# Swaps on a minibinder against an archaeal HTH iclR-type domain

The target is an HTH iclR-type domain-containing protein from an unclassified Candidatus Micrarchaeota.

Target sequence: MRCRHLFTTDELYSALQDPEHLRVLLYLREKNPRVPLNELAQLLNKNADETFQITAHLTEKGFIEPVNRGFNLNPRARNALNALLQ

Starting binder, 94 residues: LRELYQEVLAQTKRVFHRLSSREAAVIYLKALFMPVDEGIRFLRREARKHGGDPRLVRRLVRLLRELARLFAEEDAEEAAASGEGGPRRRRAAQ

A model of the two together, with the target as the first chain:
Amino acid sequence: MRCRHLFTTDELYSALQDPEHLRVLLYLREKNPRVPLNELAQLLNKNADETFQITAHLTEKGFIEPVNRGFNLNPRARNALNALLQ
Amino acid sequence: LRELYQEVLAQTKRVFHRLSSREAAVIYLKALFMPVDEGIRFLRREARKHGGDPRLVRRLVRLLRELARLFAEEDAEEAAASGEGGPRRRRAAQ
Repeated sequence: MRCRHLFTTDELYSALQDPEHLRVLLYLREKNPRVPLNELAQLLNKNADETFQITAHLTEKGFIEPVNRGFNLNPRARNALNALLQ
Repeated sequence: LRELYQEVLAQTKRVFHRLSSREAAVIYLKALFMPVDEGIRFLRREARKHGGDPRLVRRLVRLLRELARLFAEEDAEEAAASGEGGPRRRRAAQ
């Protein structure tokens, strides 16, 4: 049983197999902080509703967090991505 | 402030308990990124559609207004810094 709001490396790896999730997480890794929804919609070539579905999923997994007018990458997710990409 | 975001999400899930966790999170994010009056109208419409308890909706609305006040204060501080950042950034940094 995993801790609430803590994701394992395997959970992050599984999320990265979805190319759209991967693109969002890598983009936020580079552009953090406060990337607005419309910027993510442009990145993904999707409308707002589709982008809300993706960002809601990533928020529930604990990989990203909403802030005023945008999203930040969760610091634990940043650290995990850095470790995976070395 | 992080705790307030989490409480608004939790309360949104309580209002929209008949929806999946994902669907409630989408409603939460949509309302969060609207102007506050529009977000409140949106939440009330969605709650009527999905049978949300009016007492829980009132609590959610109060929390959203509190968060919107904090956002407005942050926006005002950023606007002041940006206005200072034009000619006044030089003044603030001198």

Everything here is computed, structures and outcomes alike: a structure prediction model's rating of the interface decides what counts as better or worse, and no assay has tested any of it.

## 1. S21A and F71Q

This candidate makes two swaps in the starting design, which is the first template. Ser21, on the binder's helix 2, hydrogen-bonds to target Glu60. Phe71, on helix 4, packs against target Asn68.

After S21A and F71Q, the binder is predicted to bind much more loosely. The template stays as it is. The model doesn't settle on a trustworthy docked arrangement, so there are no new contacts to read. Alanine can't replace serine's side-chain hydrogen bond, which may contribute, but the two swaps can't be separated here.

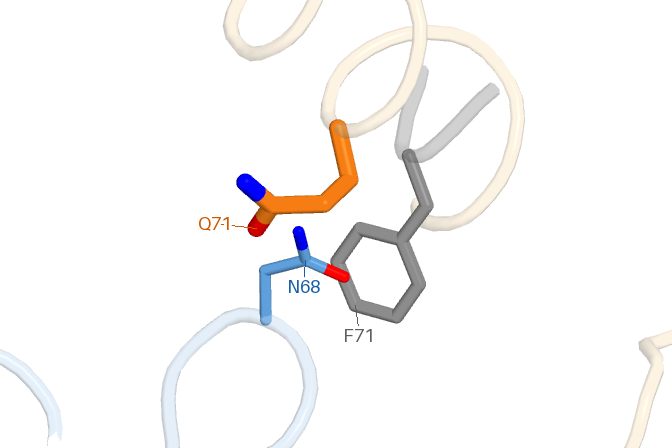
Close-up of F71Q, with the old side chain in gray, the new one in orange and target residue Asn68 in blue. Each close-up shows one of several predicted models, with close polar atoms joined by dashes; the text counts only contacts that most of the models share.

## 2. R22K and D75E

Both swaps keep the charge and change the side chain's size. Arg22, on helix 2, packs on target Ala56 and His57, hydrogen-bonds to His57 and forms a salt bridge with Glu60. Asp75, on helix 4, hydrogen-bonds to target Asn68 and pairs with target Arg69.

Honestly, the R22K and D75E mutant looks like a big step backward in the predictions, and the template is kept. Again there is no reliable pose, so the contacts can't explain the drop. One guess is that the interface depends on the size and shape of these side chains as well as their charge.

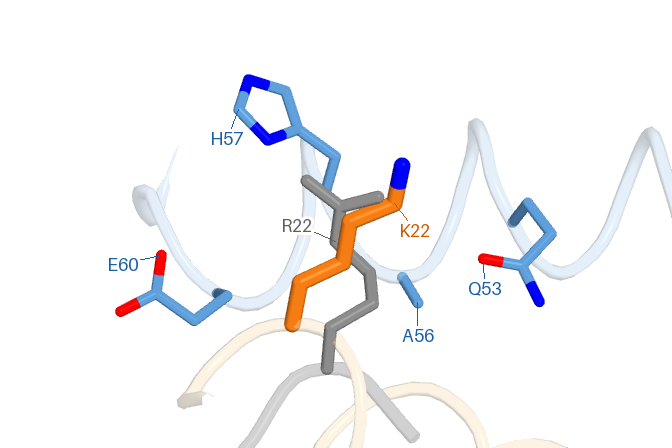
Close-up of R22K, with target residues Gln53, Ala56, His57 and Glu60.

## 3. A25T, L29N and F33M

All three swaps sit on helix 2. In the template, Ala25 packs on target Glu60. Leu29 packs on Phe52, Thr55, Ala56, Pro66 and Phe71 of the target, and Phe33 covers its Phe52, Arg69, Gly70 and Phe71.

Regarding the target, the A25T, L29N and F33M variant is predicted to be a better binder than the template, so all three swaps are carried forward. Thr25 now reaches target Ala56 and Thr59 as well as Glu60. Asn29 gives up Thr55 and Ala56 but keeps the other three contacts and adds a hydrogen bond to Thr59. Met33 keeps all of its predecessor's contacts and adds Pro66.

There are losses too, including the salt bridges from binder Lys13 to Glu60 and from binder Glu74 to Arg34. The new polar contact at Thr59 may help, but the trio arrives together and no single swap earns the credit.

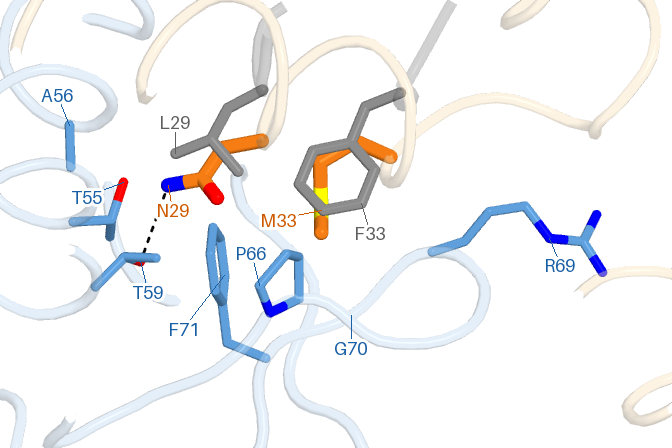
Close-up of F33M and L29N, with target residues Thr55, Ala56, Thr59, Pro66, Arg69, Gly70 and Phe71.

## 4. R22N and L32E

Arg22 now packs on target Ala56, His57 and Glu60, hydrogen-bonds to His57, and pairs with Glu60 through both a salt bridge and a backbone hydrogen bond. Leu32, also on helix 2, packs on target Pro66 and shares a backbone-to-backbone hydrogen bond with Arg69.

Grafting R22N and L32E onto the template loosens its predicted grip on the target, so neither swap is kept. Asn22 retains only the backbone hydrogen bond to Glu60, while Glu32 shows the same contacts as Leu32 did. The likelier culprit is the uncharged asparagine, which can't form a salt bridge with Glu60, though the pairing leaves some doubt.

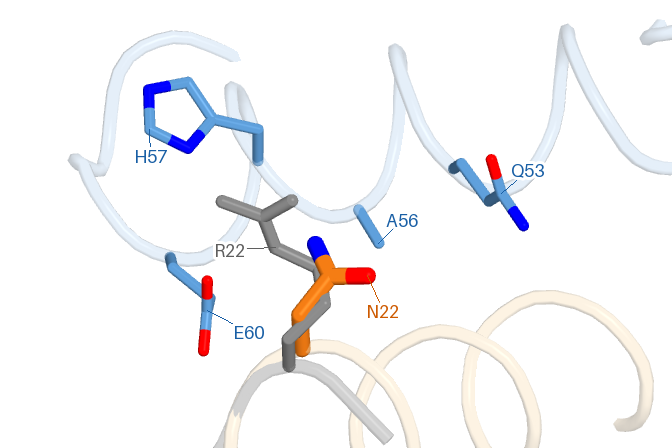
Close-up of R22N, with target residues Gln53, Ala56, His57 and Glu60.

## 5. N29T, L32E and M33L

This candidate changes three helix 2 residues. Asn29 packs on target Phe52, Pro66 and Phe71 and hydrogen-bonds to Thr59. Leu32 has the Pro66 and Arg69 contacts described above. Met33 packs on target Phe52, Pro66, Arg69, Gly70 and Phe71.

Change: N29T, L32E and M33L. Predicted effect on the binder's hold on the target: much looser. The template is unchanged. No dependable pose comes out, so the contacts can't say which swap does the damage, and any of the three could be involved.

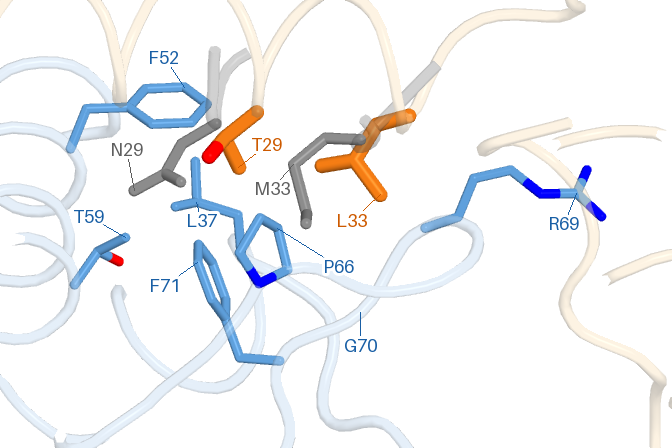
Close-up of M33L and N29T, the variant laid onto the earlier design's pose, with target residues Leu37, Phe52, Thr59, Pro66, Arg69, Gly70 and Phe71.

## 6. M33F

This is a single swap, so it tests position 33 in isolation. Met33 packs on the same five target residues as before: Phe52, Pro66, Arg69, Gly70 and Phe71.

The binder is altered by M33F. Its predicted grip on the target is thereby loosened, and Met33 stays. Phe33 picks up target Leu37 but loses Pro66 and Arg69. Elsewhere, Arg22 loses its packing and backbone hydrogen bond on Glu60, although Asn29 gains hydrogen bonds to Thr55 and to the backbone of Ala56. A plausible reading is that flexible methionine fits this patch better than a rigid aromatic ring.

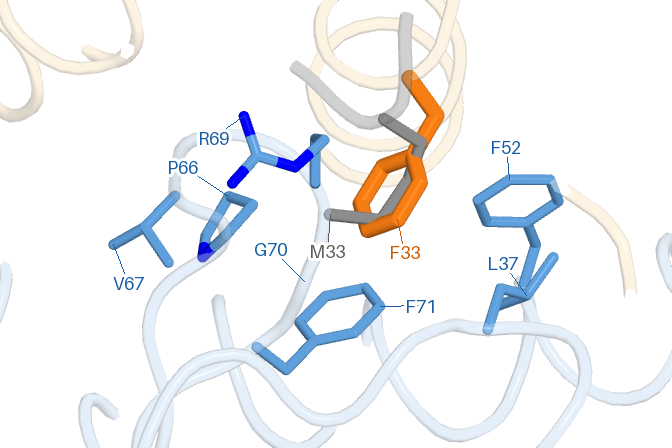
Close-up of M33F, with target residues Leu37, Phe52, Pro66, Val67, Arg69, Gly70 and Phe71.

## 7. R2Q and R91H

Binder Arg2, on helix 1, forms a salt bridge with target Glu65 and packs on Pro75. Binder Arg91, in a loop, makes only slight contact with target Arg34.

After R2Q and R91H, the binder is predicted to bind about as before, and the template is retained. Gln2 swaps the salt bridge for a hydrogen bond to Glu65 and leaves Pro75, while His91 has no lasting contact. The hydrogen bond may make up for much of the lost charge pairing.

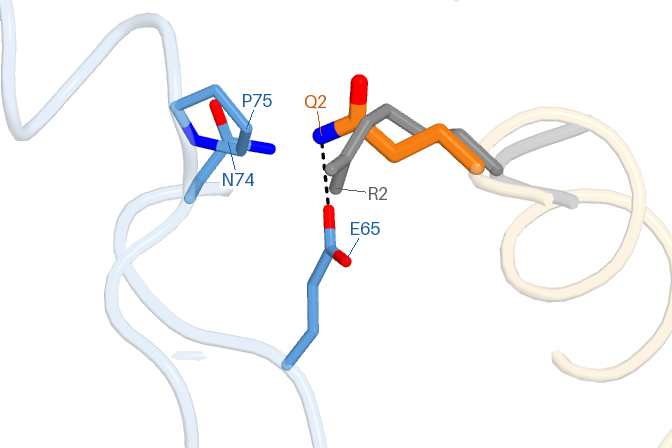
Close-up of R2Q, with target residues Glu65, Asn74 and Pro75.

## 8. Y28P, L32I and M34K

Tyr28, on helix 2, packs on target Pro66. Leu32 packs there too and keeps its backbone link to Arg69. Met34, in the loop after the helix, only grazes target Arg69.

Honestly, the Y28P, L32I and M34K mutant looks like a large step backward by prediction. The template doesn't change. The model offers no confident placement on the target. Proline is a poor fit within a helix because it disrupts the regular backbone hydrogen bonding, so Y28P is a natural suspect, though not a proven one.

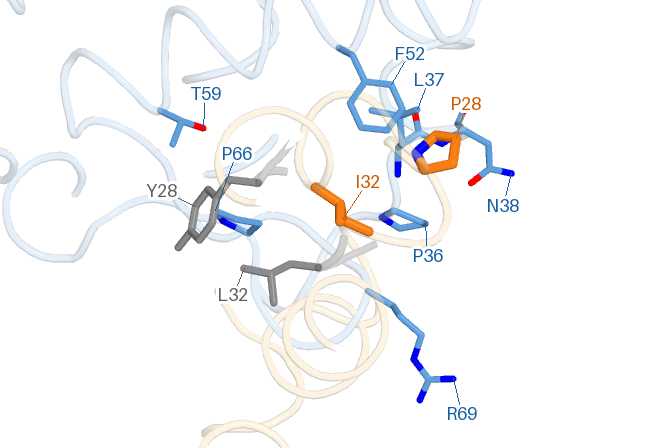
Close-up of L32I and Y28P, the variant laid onto the earlier design's pose, with target residues Pro36, Leu37, Asn38, Phe52, Thr59, Pro66 and Arg69.

## 9. F71N

Another lone swap, this time on helix 4. Phe71 packs on target Val67 and Asn68.

Regarding the target, the F71N variant is predicted to be a better binder than the template, so Asn71 is carried forward. It touches less, keeping Asn68 and dropping Val67, while Tyr5 regains a side-chain hydrogen bond to the backbone of Asn68. Perhaps a smaller polar residue sits more comfortably beside polar Asn68. Polarity can't be the whole story, since F71Q fared badly, albeit alongside S21A and in an earlier template.

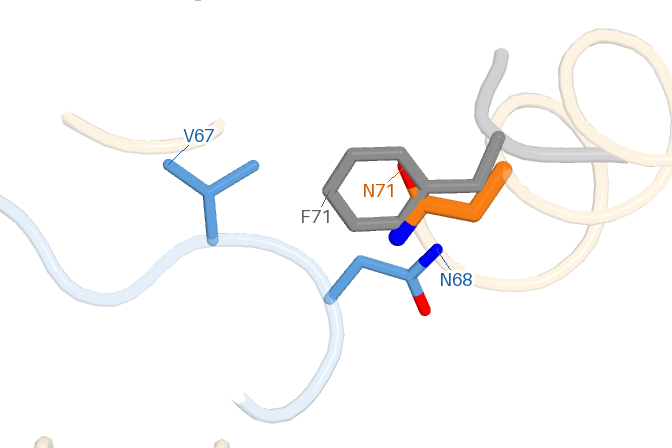
Close-up of F71N, with target residues Val67 and Asn68.

## 10. Q6N

Gln6, on helix 1, has no steady contact with the target. The swap trims its side chain and keeps the same amide group.

Grafting Q6N onto the template leaves its predicted grip on the target about the same, and Gln6 stays. Asn6 makes no steady contact either. The one listed change is elsewhere, where binder Glu78 loses its salt bridge with target Arg34. A small change at a residue that isn't engaged would be expected to matter little.

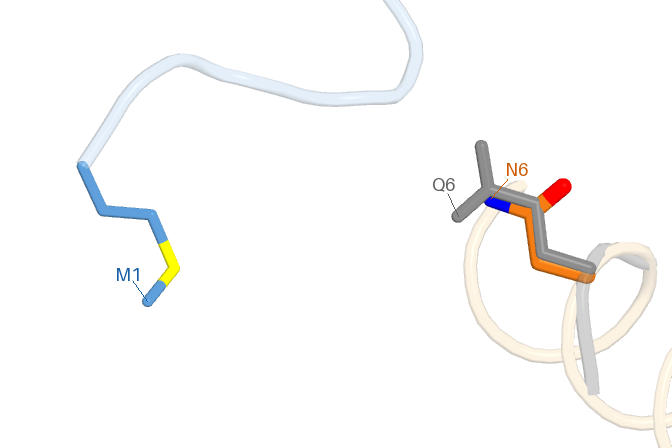
Close-up of Q6N, with target residue Met1.

## 11. T25M, M33L and D75Q

Thr25 packs on target Ala56, Thr59 and Glu60. Met33 has its usual five-residue patch. Asp75 now forms a salt bridge with target Arg34 and hydrogen-bonds to Asn68.

Change: T25M, M33L and D75Q. Predicted effect on the binder's hold on the target: much looser. The template stands. Met25 keeps all three contacts. Leu33 trades Pro66 for Leu37, and neutral Gln75 keeps the hydrogen bond but can't form the salt bridge. Further off, Lys30 loses its salt bridge with Asp49, and Arg22 loses part of its hold on Glu60. Lost charge pairing may contribute, but the contacts don't fully account for so large a drop.

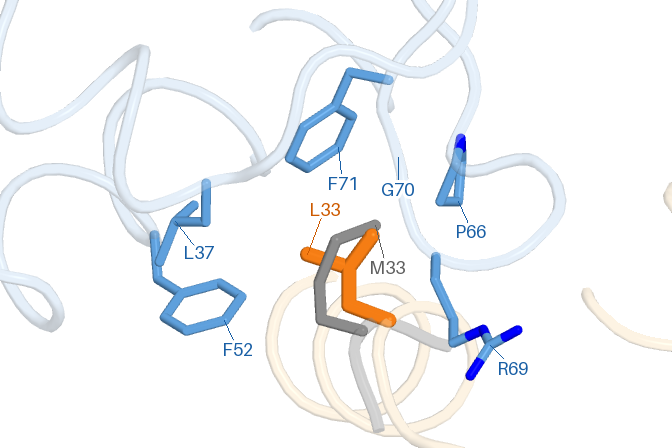
Close-up of M33L, with target residues Leu37, Phe52, Pro66, Arg69, Gly70 and Phe71.

## 12. R22Y and Y28I

Arg22 still has its full set of contacts with target Ala56, His57 and Glu60. Tyr28 packs on target Pro66.

The binder is altered by R22Y and Y28I. Its predicted grip on the target is thereby loosened, and both original residues remain. Tyr22 packs on Gln53, Ala56 and His57 and hydrogen-bonds to Gln53, but it gives up Glu60 altogether. Ile28 has no steady contact. Tyrosine has no positive charge to offer Glu60, which probably matters, even though Lys13 and Thr25 now engage that residue.

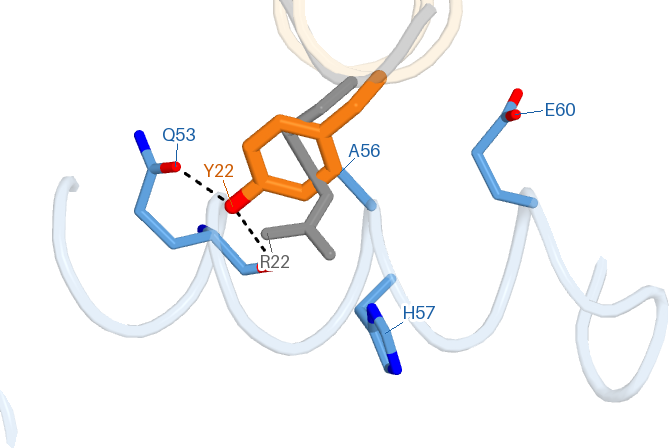
Close-up of R22Y, with target residues Gln53, Ala56, His57 and Glu60.

## 13. L9F and Y28N

Leu9, on helix 1, has no steady contact with the target. Tyr28 packs on target Pro66.

After L9F and Y28N, the binder is predicted to bind more tightly, and both swaps join the template. Phe9 now packs on target Thr59, while Asn28 has only a faint touch on Pro66. Tyr5 gains packing on Asn68, but Met33 loses Pro66 and Asn71 loses Asn68. The larger aromatic ring at position 9 may supply the benefit by reaching Thr59, though the swaps aren't tested apart.

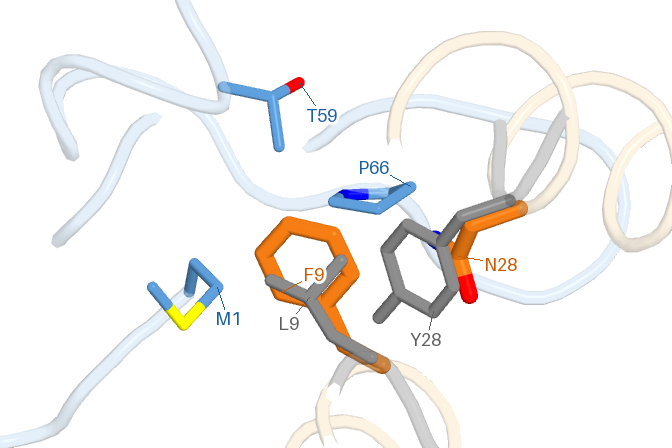
Close-up of L9F and Y28N, with target residues Met1, Thr59 and Pro66.

## 14. Y5A, Q6L and K30E

Tyr5, on helix 1, packs on target Val67 and Asn68 and hydrogen-bonds to the backbone of Asn68. Gln6 now packs on the target's own Arg2. Lys30, on helix 2, pairs with target Asp49 and packs on Phe52.

Honestly, the Y5A, Q6L and K30E mutant looks like a step backward in the predictions, so the template holds. Ala5 barely reaches the target, and Leu6 has no steady contact. Glu30 still packs on Phe52 but puts a negative charge near negative Asp49. That repulsion is a reasonable suspect, as is the loss of tyrosine's contacts.

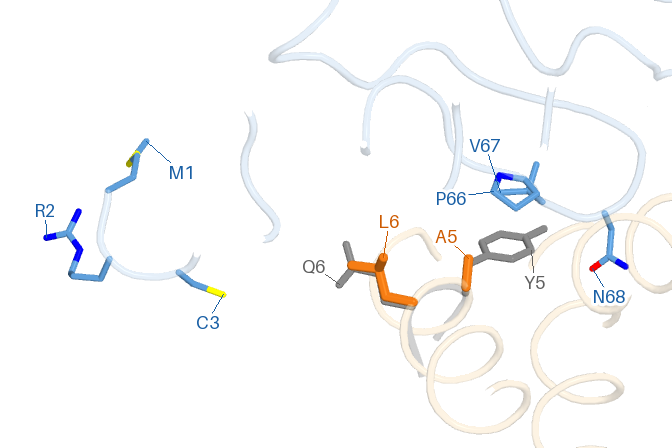
Close-up of Y5A and Q6L, with target residues Met1, Arg2, Cys3, Pro66, Val67 and Asn68.

## 15. K49R and S82A

Lys49 is on helix 3 and Ser82 on helix 4. Neither has a steady contact with the target.

Regarding the target, the K49R and S82A variant is predicted to be about as good a binder as the template, which is left alone. Arg49 and Ala82 don't engage the target either, and the other contacts show no change. Swaps away from the interface, one of them keeping its positive charge, plausibly have little effect.

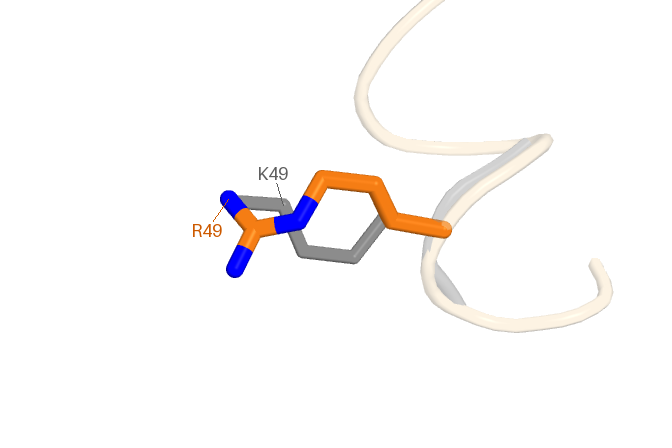
Close-up of K49R, with no target residue close enough to be drawn.

## 16. Y5K and F9M

Both swaps are on helix 1. Tyr5 packs on target Val67 and Asn68 and hydrogen-bonds to the backbone of Asn68. Phe9 packs on target Thr59.

Grafting Y5K and F9M onto the template loosens its predicted grip on the target, and neither is adopted. Lys5 forms a salt bridge with Glu65 but drops the tyrosine's contacts, and Met9 hardly meets Thr59. Asn29 and Met33 also lose their packing on Phe52. The new charge pair apparently doesn't compensate for the lost aromatic contacts, though the two positions can't be judged separately.

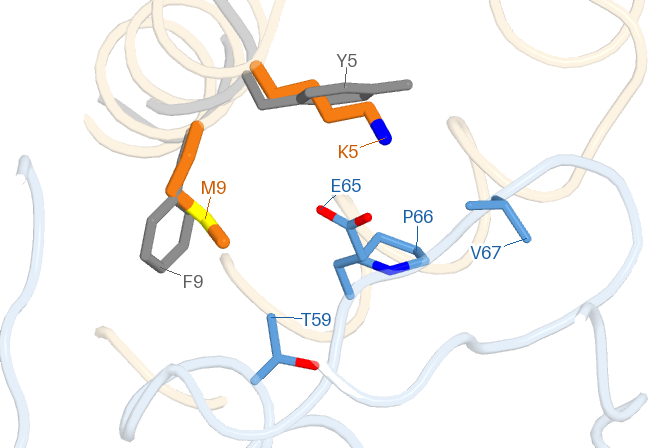
Close-up of Y5K and F9M, the old binder laid onto the new pose, with target residues Thr59, Glu65, Pro66 and Val67.

## The best design

The best design is the template as it stands after L9F and Y28N. It carries A25T, L29N, F33M, F71N, L9F and Y28N, and is predicted to be a far better binder than the start.

Final sequence: LRELYQEVFAQTKRVFHRLSSREATVINNKALMMPVDEGIRFLRREARKHGGDPRLVRRLVRLLRELARLNAEEDAEEAAASGEGGPRRRRAAQ

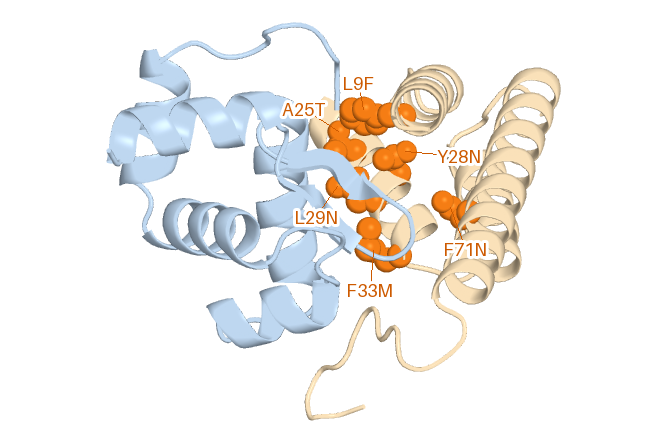
The whole final complex, with the target in pale blue, the binder in pale orange, and the side chains that differ from the start as orange spheres.

## What this target wants from a binder

The predictions favor a helix 2 that mixes charge, polarity and grease. Arg22 is the position to protect: it meets target Ala56, His57 and Glu60, and lysine, asparagine and tyrosine all come with a predicted loss, each time alongside another swap. Lys30 suits Asp49, and a negative residue there is probably best avoided, though it was only tried in company.

At position 33, methionine is favored over phenylalanine in a clean test. Leucine appears only in groups that fare much worse. Asn29 and Thr25 look suitable near Thr59, but they arrived together with Met33, so their separate value is unknown.

On helix 1, the predictions favor aromatics at positions 5 and 9, facing Val67, Asn68 and Thr59, although every test there involved companions. Position 2 seems to tolerate glutamine in place of arginine. On helix 4, asparagine beats phenylalanine at position 71 on its own, while glutamine remains unresolved.

Proline within helix 2 looks like a risk to avoid, and conservative swaps at positions that don't touch the target aren't expected to change much.